# Fitting a nanobody to a nucleotidyl transferase domain

This site poses a problem of mixed chemistry. Phenylalanine and leucine side chains, which favor shelter from water, lie among charged and polar groups that need hydrogen-bond partners if they are covered. The target is a polymerase nucleotidyl transferase domain-containing protein from unclassified Elusimicrobiota, and the binder is a 116-residue nanobody.

Target sequence: MSKKINRKIKQYLKEINSLLPIKYAYVFGSYMNKHYDPLASDIDIAIFSNTINIKNRHDYTKMCIKSIFKYHLDIQPLLFNTRDLVATGNTFIEQEIKTRGHKIWG

Starting nanobody: EVQLQASGGGLVQAGGSLRLSCAASRSISSLFIMGWYRQAPGKQRELVASIFSSGSTNYPDSVKGRFAISRDNAENTVYLQMNSLKPEDTAVYYCNTYTESMREFWGQGTQVTVSS

Computed backbone of the complex, before any changes:
């Protein structure tokens, strides 16, 4: 992973954390691929927070998206409650986030 | 409860194309994540495409550039367009979803067989 891109991702997460407390965050998806192309691929970030629930996820996602443009990265935030990280039977979280992803916060 | 019906599998020669369909029993605009997985005999089930409620998509290197996931909200259906098929793509393909409450639901599989 590029040191420069990772630094920008951490700066983004620091800004988000001032508005939405982040417990853990993972980069995953195409960014983790061997043949990642920053011109053709977004950067998927799973953000785990105790604050997120079904009622507020959409509004917090809009907030996270509004903050992206100044980092010049195609960041795609995906928001979860922290308990979803340890829940059993969640194939996507287990395989794509925890196993194939990279923890970049927490 | 979400019921998913996968269809569109079949036998195709290497280099060919297939389009899989996954019809949902409720509006797919209310689903958080939809995905396609495949499982070959003796192998673990693996993700081949995902699409989030935002419209963002993800693919592993093994299928990137050949497979495309899309959705049609009016038809409550998610599609997997598979191009340039290889014998190693032979598997049972499953669609699944996560609701906004993070409950997981699976469709029944559809067999894809790619002959050399």
């Amino acid at each position: 992973m590029s040191k420069k891109i990772n630094r920008k991702i951490k700066q983004y997460l620091k800004e988000i954390n001032s508005l939405l407390p982040i417990k853990y965050a993972y980069v995953f998806g195409s960014y983790m691929n061997k043949h990642y192309d920053p011109l053709a691929s977004d950067i998927d970030i799973a953000i785990f927070s105790n604050t997120i629930n079904i009622k507020n996820r959409h509004d917090y996602t809009k907030m996270c998206i509004k903050s992206i443009f100044k980092y010049h990265l195609d960041i795609q935030p995906l928001l979860f409650n922290t308990r979803d990280l340890v829940a059993t039977g969640n194939t996507f979280i287990e395989q794509e986030i925890k196993t194939r992803g990279h923890k970049i916060w927490g | 409860e979400v019921q998913l019906q996968a269809s569109g599998g079949g036998l195709v020669q290497a280099g060919g194309s297939l389009r899989l369909s996954c019809a949902a029993s409720r509006s797919i605009s209310s689903l958080f994540i939809m995905g396609w997985y495949r499982q070959a005999p003796g192998k673990q089930r693996e993700l081949v495409a995902s699409i989030f409620s935002s419209g963002s998509t993800n693919y592993p290197d093994s299928v990137k550039g050949r497979f495309a996931i899309s959705r049609d909200n009016a038809e409550n259906t998610v599609y997997l367009q598979m191009n340039s098929l290889k014998p190693e793509d032979t598997a049972v393909y499953y669609c699944n979803t996560y609701t906004e409450s993070m409950r997981e639901f699976w469709g029944q599989g559809t067999q894809v067989t790619v002959s050399s």

Residues are numbered sequentially along each chain, not by an antibody scheme. All structures and effects on binding are computed, and none has been checked by experiment. Each variant is made from the best design so far and compared with it, and changes always refer to the nanobody.

## The CDR2 loop

Q: Phe52 rests against the target's Phe28, Leu78 and Phe92. Is binding impaired by F52M?

A: Yes, it is predicted to be badly impaired, and Phe52 stays. Methionine reaches the same residues, so the difference probably lies in fit: a flat, rigid ring may suit this hydrophobic patch better than a flexible chain.

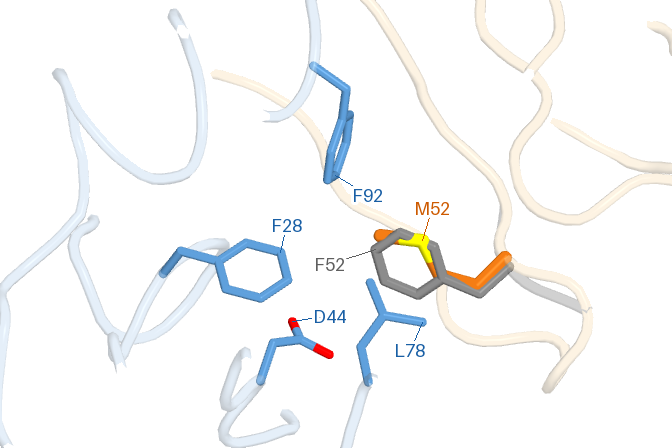
F52M near the target's Phe28, Leu78 and Phe92, with the old side chain gray, the new one orange and target residues blue. Dashes in these pictures mark polar contacts in a single prediction; the description keeps to bonds found in a majority of the models.

Q: Ser56 hydrogen-bonds to the target's Asp42 and touches Gln76. Does S56Y weaken or strengthen the association?

A: It strengthens it in the model and is carried forward. Tyrosine keeps the Gln76 contact but loses the hydrogen bond, while the backbone of the binder's Met102 gains one to the target's Asn90. These contacts do not clearly explain the improvement.

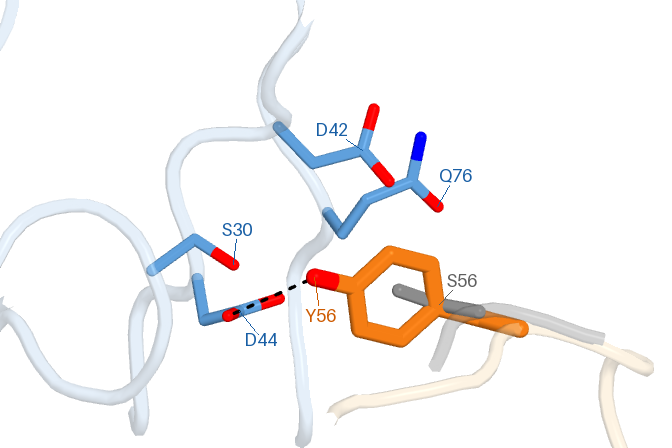
S56Y beside the target's Asp42, Asp44 and Gln76.

## CDR3 and neighboring CDR1

Q: Tyr98 lies against the target's Asn90 and Phe92 and hydrogen-bonds to the Phe92 backbone. Is it true that Y98N would leave binding unaffected?

A: No, predicted binding rises, and the change is kept. Asparagine trades those contacts for a hydrogen bond to Asn90. A compact amide may sit more comfortably here than a ring.

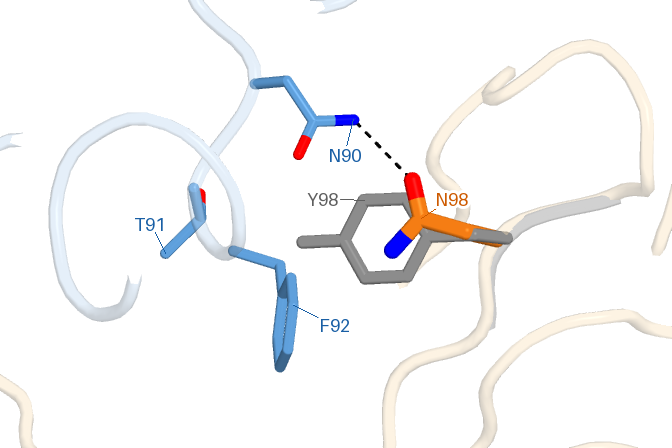
Y98N beside the target's Asn90, Thr91 and Phe92.

Q: Glu104 touches the target's Thr91 and hydrogen-bonds to its side chain and backbone. How does the E104A variant bind compared with the best design so far?

A: Far more weakly, by prediction, so Glu104 stays. Alanine makes no lasting contact, and the nanobody adopts a different pose. The carboxylate's hold on Thr91 probably helps to orient the whole binder.

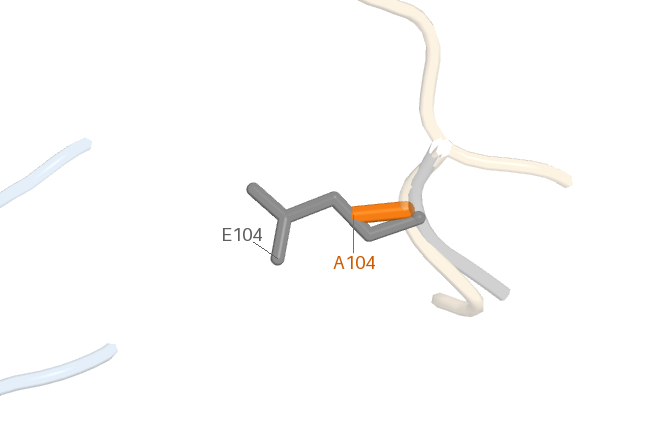
E104A, with the earlier binder overlaid on the variant.

Q: I only have budget for variants that improve binding. Does F32L qualify, given that Phe32 in CDR1 contacts the target's Arg57, Leu78 and Phe80?

A: It doesn't; predicted binding is flat, and Phe32 stays. Leucine retains only the Arg57 contact, which suggests the others are dispensable in this design.

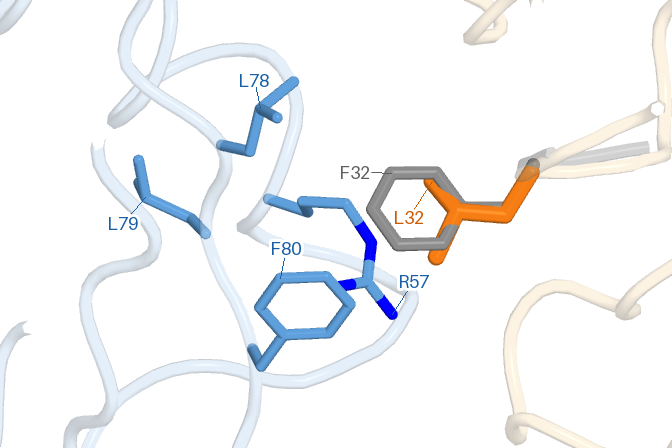
F32L near the target's Arg57, Leu78 and Phe80.

Q: Asn98 hydrogen-bonds to the target's Asn90. I'm worried N98H might wreck binding. Should I be?

A: Binding is predicted to worsen, so Asn98 stays. Histidine leans on Asn90 and Phe92 without that hydrogen bond. The binder's Tyr56 gains contacts with the target's Asp42 and Asp44, but Phe52 loses the target's Phe28 and Met102 loses its bond to Asn90. Again, a ring seems to fit less well than the amide.

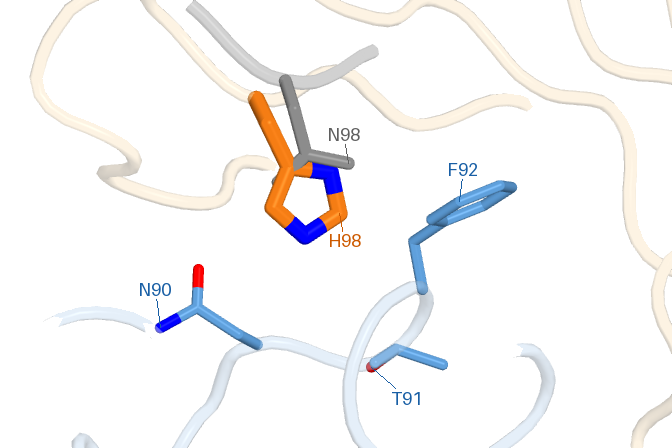
N98H beside the target's Asn90, Thr91 and Phe92.

## Across the binding loops

Q: Tyr59 only grazes the target's Ser30 and Asn33, and Ser101 likewise brushes Ile54 and Asp84. Is binding impaired by Y59D with S101E?

A: No, it is preserved in the model, and neither change is adopted. Asp59 skims Asn33, while Glu101 settles against Ile54. Both probably lie near the rim, where new charges can remain in water.

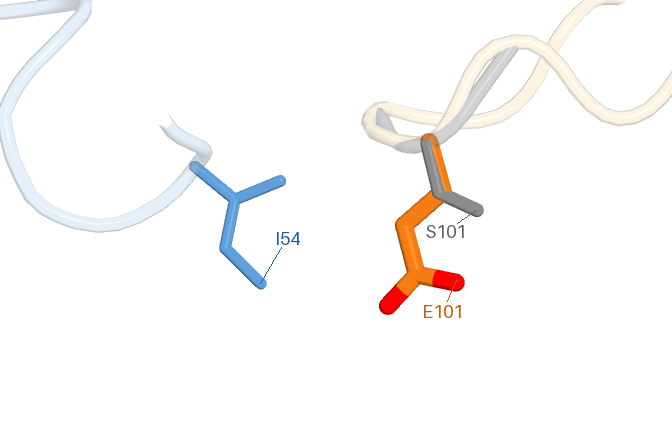
S101E beside the target's Ile54.

Q: Ile33 contacts the target's Phe92, while Glu100 touches Ile54 and hydrogen-bonds through its backbone to Arg57. Does I33P with E100I weaken or strengthen the association?

A: The pair is predicted to weaken it greatly and is discarded. The complex cannot be placed with confidence, so the new contacts are unknown. Proline may distort CDR1, or isoleucine may be a poor neighbor for Arg57, but the effects cannot be separated.

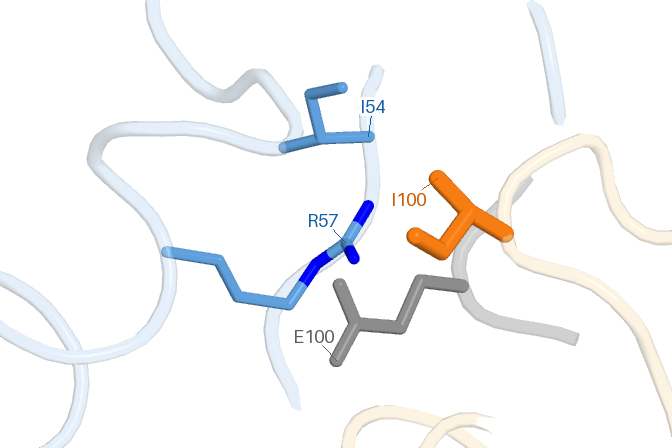
E100I near the target's Ile54 and Arg57.

Q: Tyr56 touches the target's Gln76, and Asn58 touches Gly29 and hydrogen-bonds to Asp44. Is it true that Y56A with N58S would leave binding unaffected?

A: Yes, predicted binding is essentially unaffected, and the pair is not kept. Ala56 still meets Gln76 and Ser58 still bonds to Asp44, though the binder's Asp61 loses a hydrogen bond to the target's Lys34 backbone. The ring at 56 appears dispensable, at least alongside Ser58.

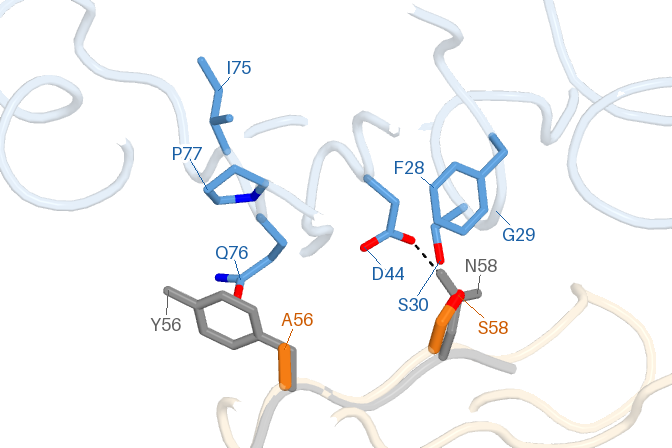
Y56A and N58S near the target's Gly29, Asp44 and Gln76.

Q: Tyr59 lies just within reach of the target's Ser30 and Asn33. How does the Y59F variant compare?

A: It is expected to bind about as well as the best design so far, so Tyr59 stays. Phenylalanine makes no stable contact, and the binder's Asn58 loses its hydrogen bond to the target's Asp44. Neither that bond nor the tyrosine hydroxyl seems essential.

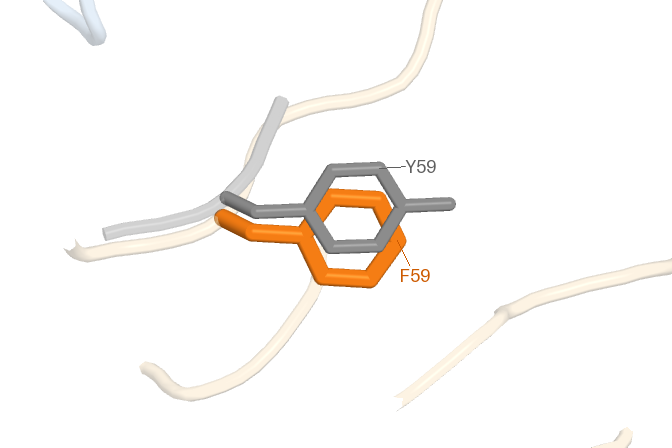
Close-up of Y59F.

Q: Asn58 meets the target's Gly29 and Asp44, and Glu100 meets Ile54 and Arg57. On a budget for improvements only, does N58Y with E100Q qualify?

A: It qualifies; predicted binding goes up, and both changes are carried forward. Tyr58 spreads across Phe28, Gly29, Asp44, Phe92 and Glu96, hydrogen-bonding to the last. Gln100 keeps the old contacts and adds a side-chain hydrogen bond to Arg57.

The neighbors adjust too. The binder's Leu47 reaches the target's Phe92 and Tyr56 bonds to Asp42, while Ile33, Phe52 and Asp61 lose touch with the target's Phe92, Phe28 and Lys34, respectively. Broader coverage or the added hydrogen bonds could be responsible, and neither change can be credited alone.

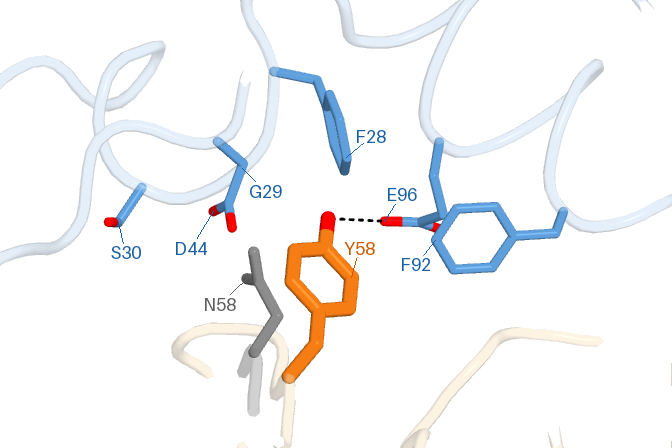
N58Y among the target's Phe28, Gly29, Asp44, Phe92 and Glu96.

## Around the target's Arg57 and Phe80

Q: Phe32 now lies against the target's Arg57 and Phe80. Should I worry that F32N might harm binding?

A: Yes, binding is predicted to worsen, and Phe32 stays. Asparagine scarcely reaches either residue, although the binder's Met102 regains its backbone bond to the target's Asn90. A small polar group probably covers this surface poorly.

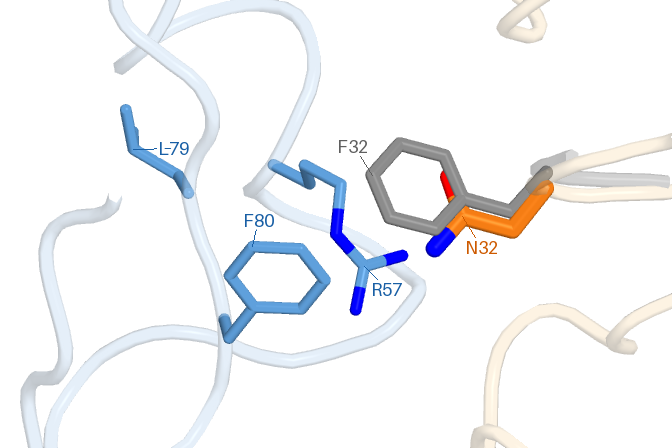
F32N near the target's Arg57 and Phe80.

Q: Is binding impaired by F32I, which replaces the same ring beside the target's Arg57 and Phe80?

A: Yes, the model finds it impaired, and the change is dropped. Isoleucine keeps only Arg57, while the binder's Ile33 regains the target's Phe92. Leucine was tolerated with the same lone contact, so losing Phe80 is not a full explanation. Isoleucine's branching near the backbone, or the intervening changes, may matter.

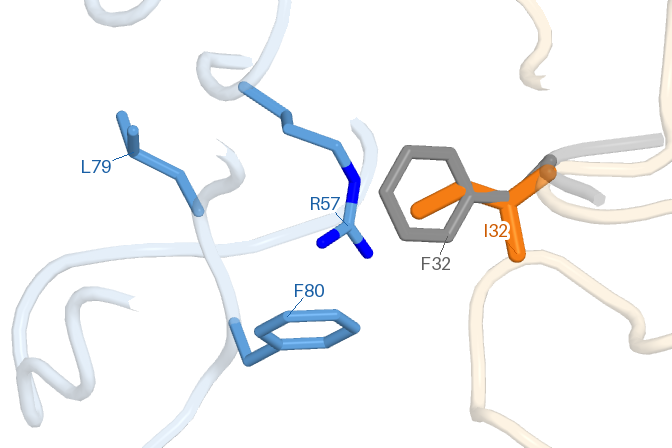
F32I near the target's Arg57 and Phe80.

Q: Phe32 covers the target's Arg57 and Phe80, and Asn98 bonds to Asn90. Does F32Q with N98Y weaken or strengthen the association?

A: It weakens it sharply in the prediction, and neither change is kept. Gln32 only brushes Arg57 and Leu79. Tyr98 returns to Asn90 and Phe92, hydrogen-bonding to the Thr91 and Phe92 backbone. Both changes may contribute, since an amide at 32 and tyrosine at 98 each fared worse before.

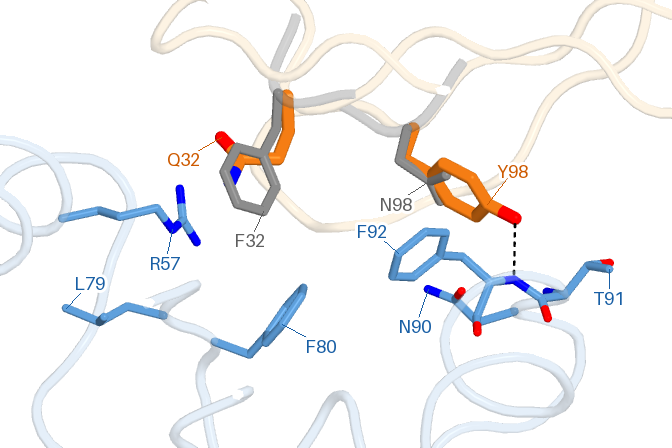
F32Q and N98Y with the target's Arg57, Phe80, Asn90 and Phe92.

Q: F32Y adds a hydroxyl to the ring facing the target's Arg57 and Phe80. Is it true that binding would be unaffected?

A: Yes, it is essentially unaffected in the model, so Phe32 stays. Tyrosine keeps both contacts and hydrogen-bonds to the Leu79 backbone. That bond may merely repay the cost of taking the hydroxyl out of water.

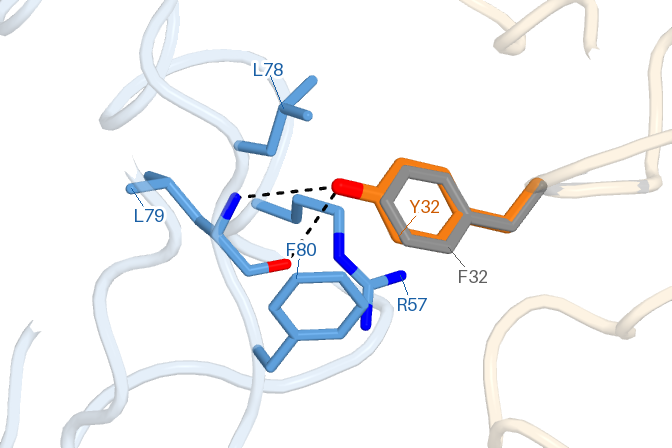
F32Y beside the target's Arg57, Leu79 and Phe80.

## Around the target's Phe92

Q: Tyr58 spans the target's Phe28, Gly29, Asp44, Phe92 and Glu96, with a hydrogen bond to Glu96. How does the Y58L variant compare?

A: It is predicted to bind about equally well, and Tyr58 stays. Leucine touches only Phe92. The binder's Ile33 replaces Leu47 against that ring, and Met102 regains its bond to the target's Asn90. Either these shifts compensate, or tyrosine's many contacts matter less than they appear to.

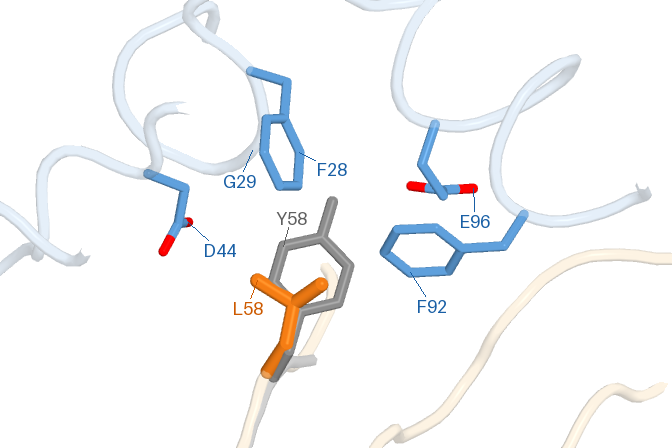
Y58L near the target's Phe28, Asp44, Phe92 and Glu96.

Q: Phe52 now rests on the target's Leu78 and Phe92. If I can only afford improvements, does F52L qualify?

A: It doesn't; predicted binding goes down, and Phe52 stays. Leucine holds only Leu78. The binder's Leu47 also loses Phe92, and Tyr58 loses the target's Asp44 and its bond to Glu96. New contacts from the binder's Phe32, Ile33 and Met102 apparently fail to compensate. As with methionine, hydrophobicity seems insufficient without the ring.

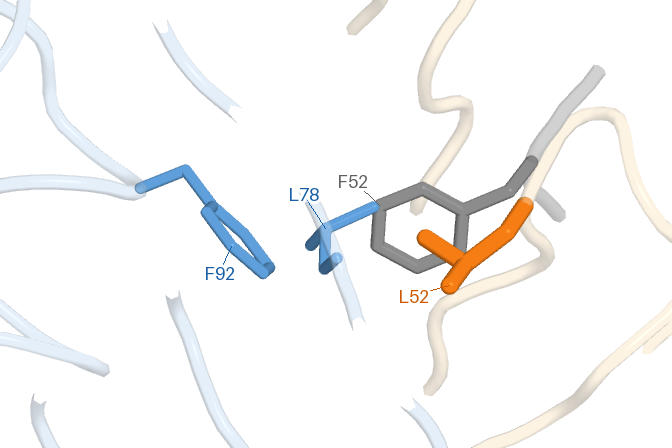
F52L beside the target's Leu78 and Phe92.

## The resulting interface

The best design overall carries S56Y, N58Y, Y98N and E100Q. It is predicted to bind far better than the starting nanobody, with a confidently modeled interface.

Final nanobody: EVQLQASGGGLVQAGGSLRLSCAASRSISSLFIMGWYRQAPGKQRELVASIFSSGYTYYPDSVKGRFAISRDNAENTVYLQMNSLKPEDTAVYYCNTNTQSMREFWGQGTQVTVSS

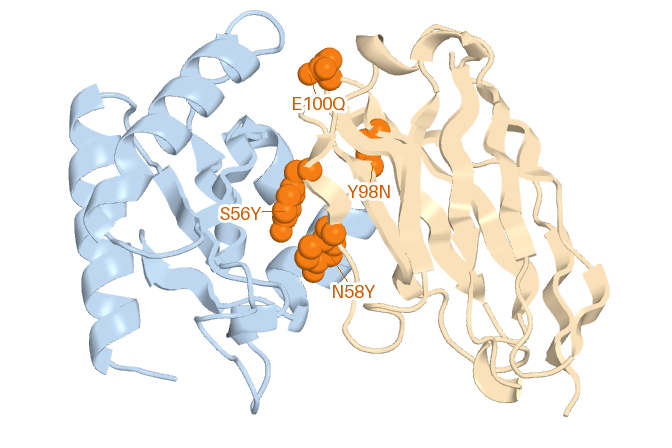
The final complex, with the target pale blue, the binder pale orange and side chains that differ from the start as orange spheres.

The predictions favor phenylalanine at binder position 52, against the target's Leu78 and Phe92, and glutamate at 104, hydrogen-bonded to Thr91. Position 32 suits phenylalanine or tyrosine over the target's Arg57 and Phe80, with leucine tolerated in an earlier design. Position 98 favors a compact asparagine that bonds to the target's Asn90.

Tyr58 and Gln100 are favored as a pair, though leucine serves as well at 58. Tyrosine improves on serine at 56 without appearing essential, and position 59 is permissive. The binder's Tyr37, Arg45, Leu47, Asp61, Met102 and Trp106 also contact the target but were never varied.

The models argue against methionine or leucine at 52, alanine at 104, rings at 98, asparagine or isoleucine at 32, and Pro33 combined with Ile100. Throughout, well-matched side chains appear to count for more than additional contacts.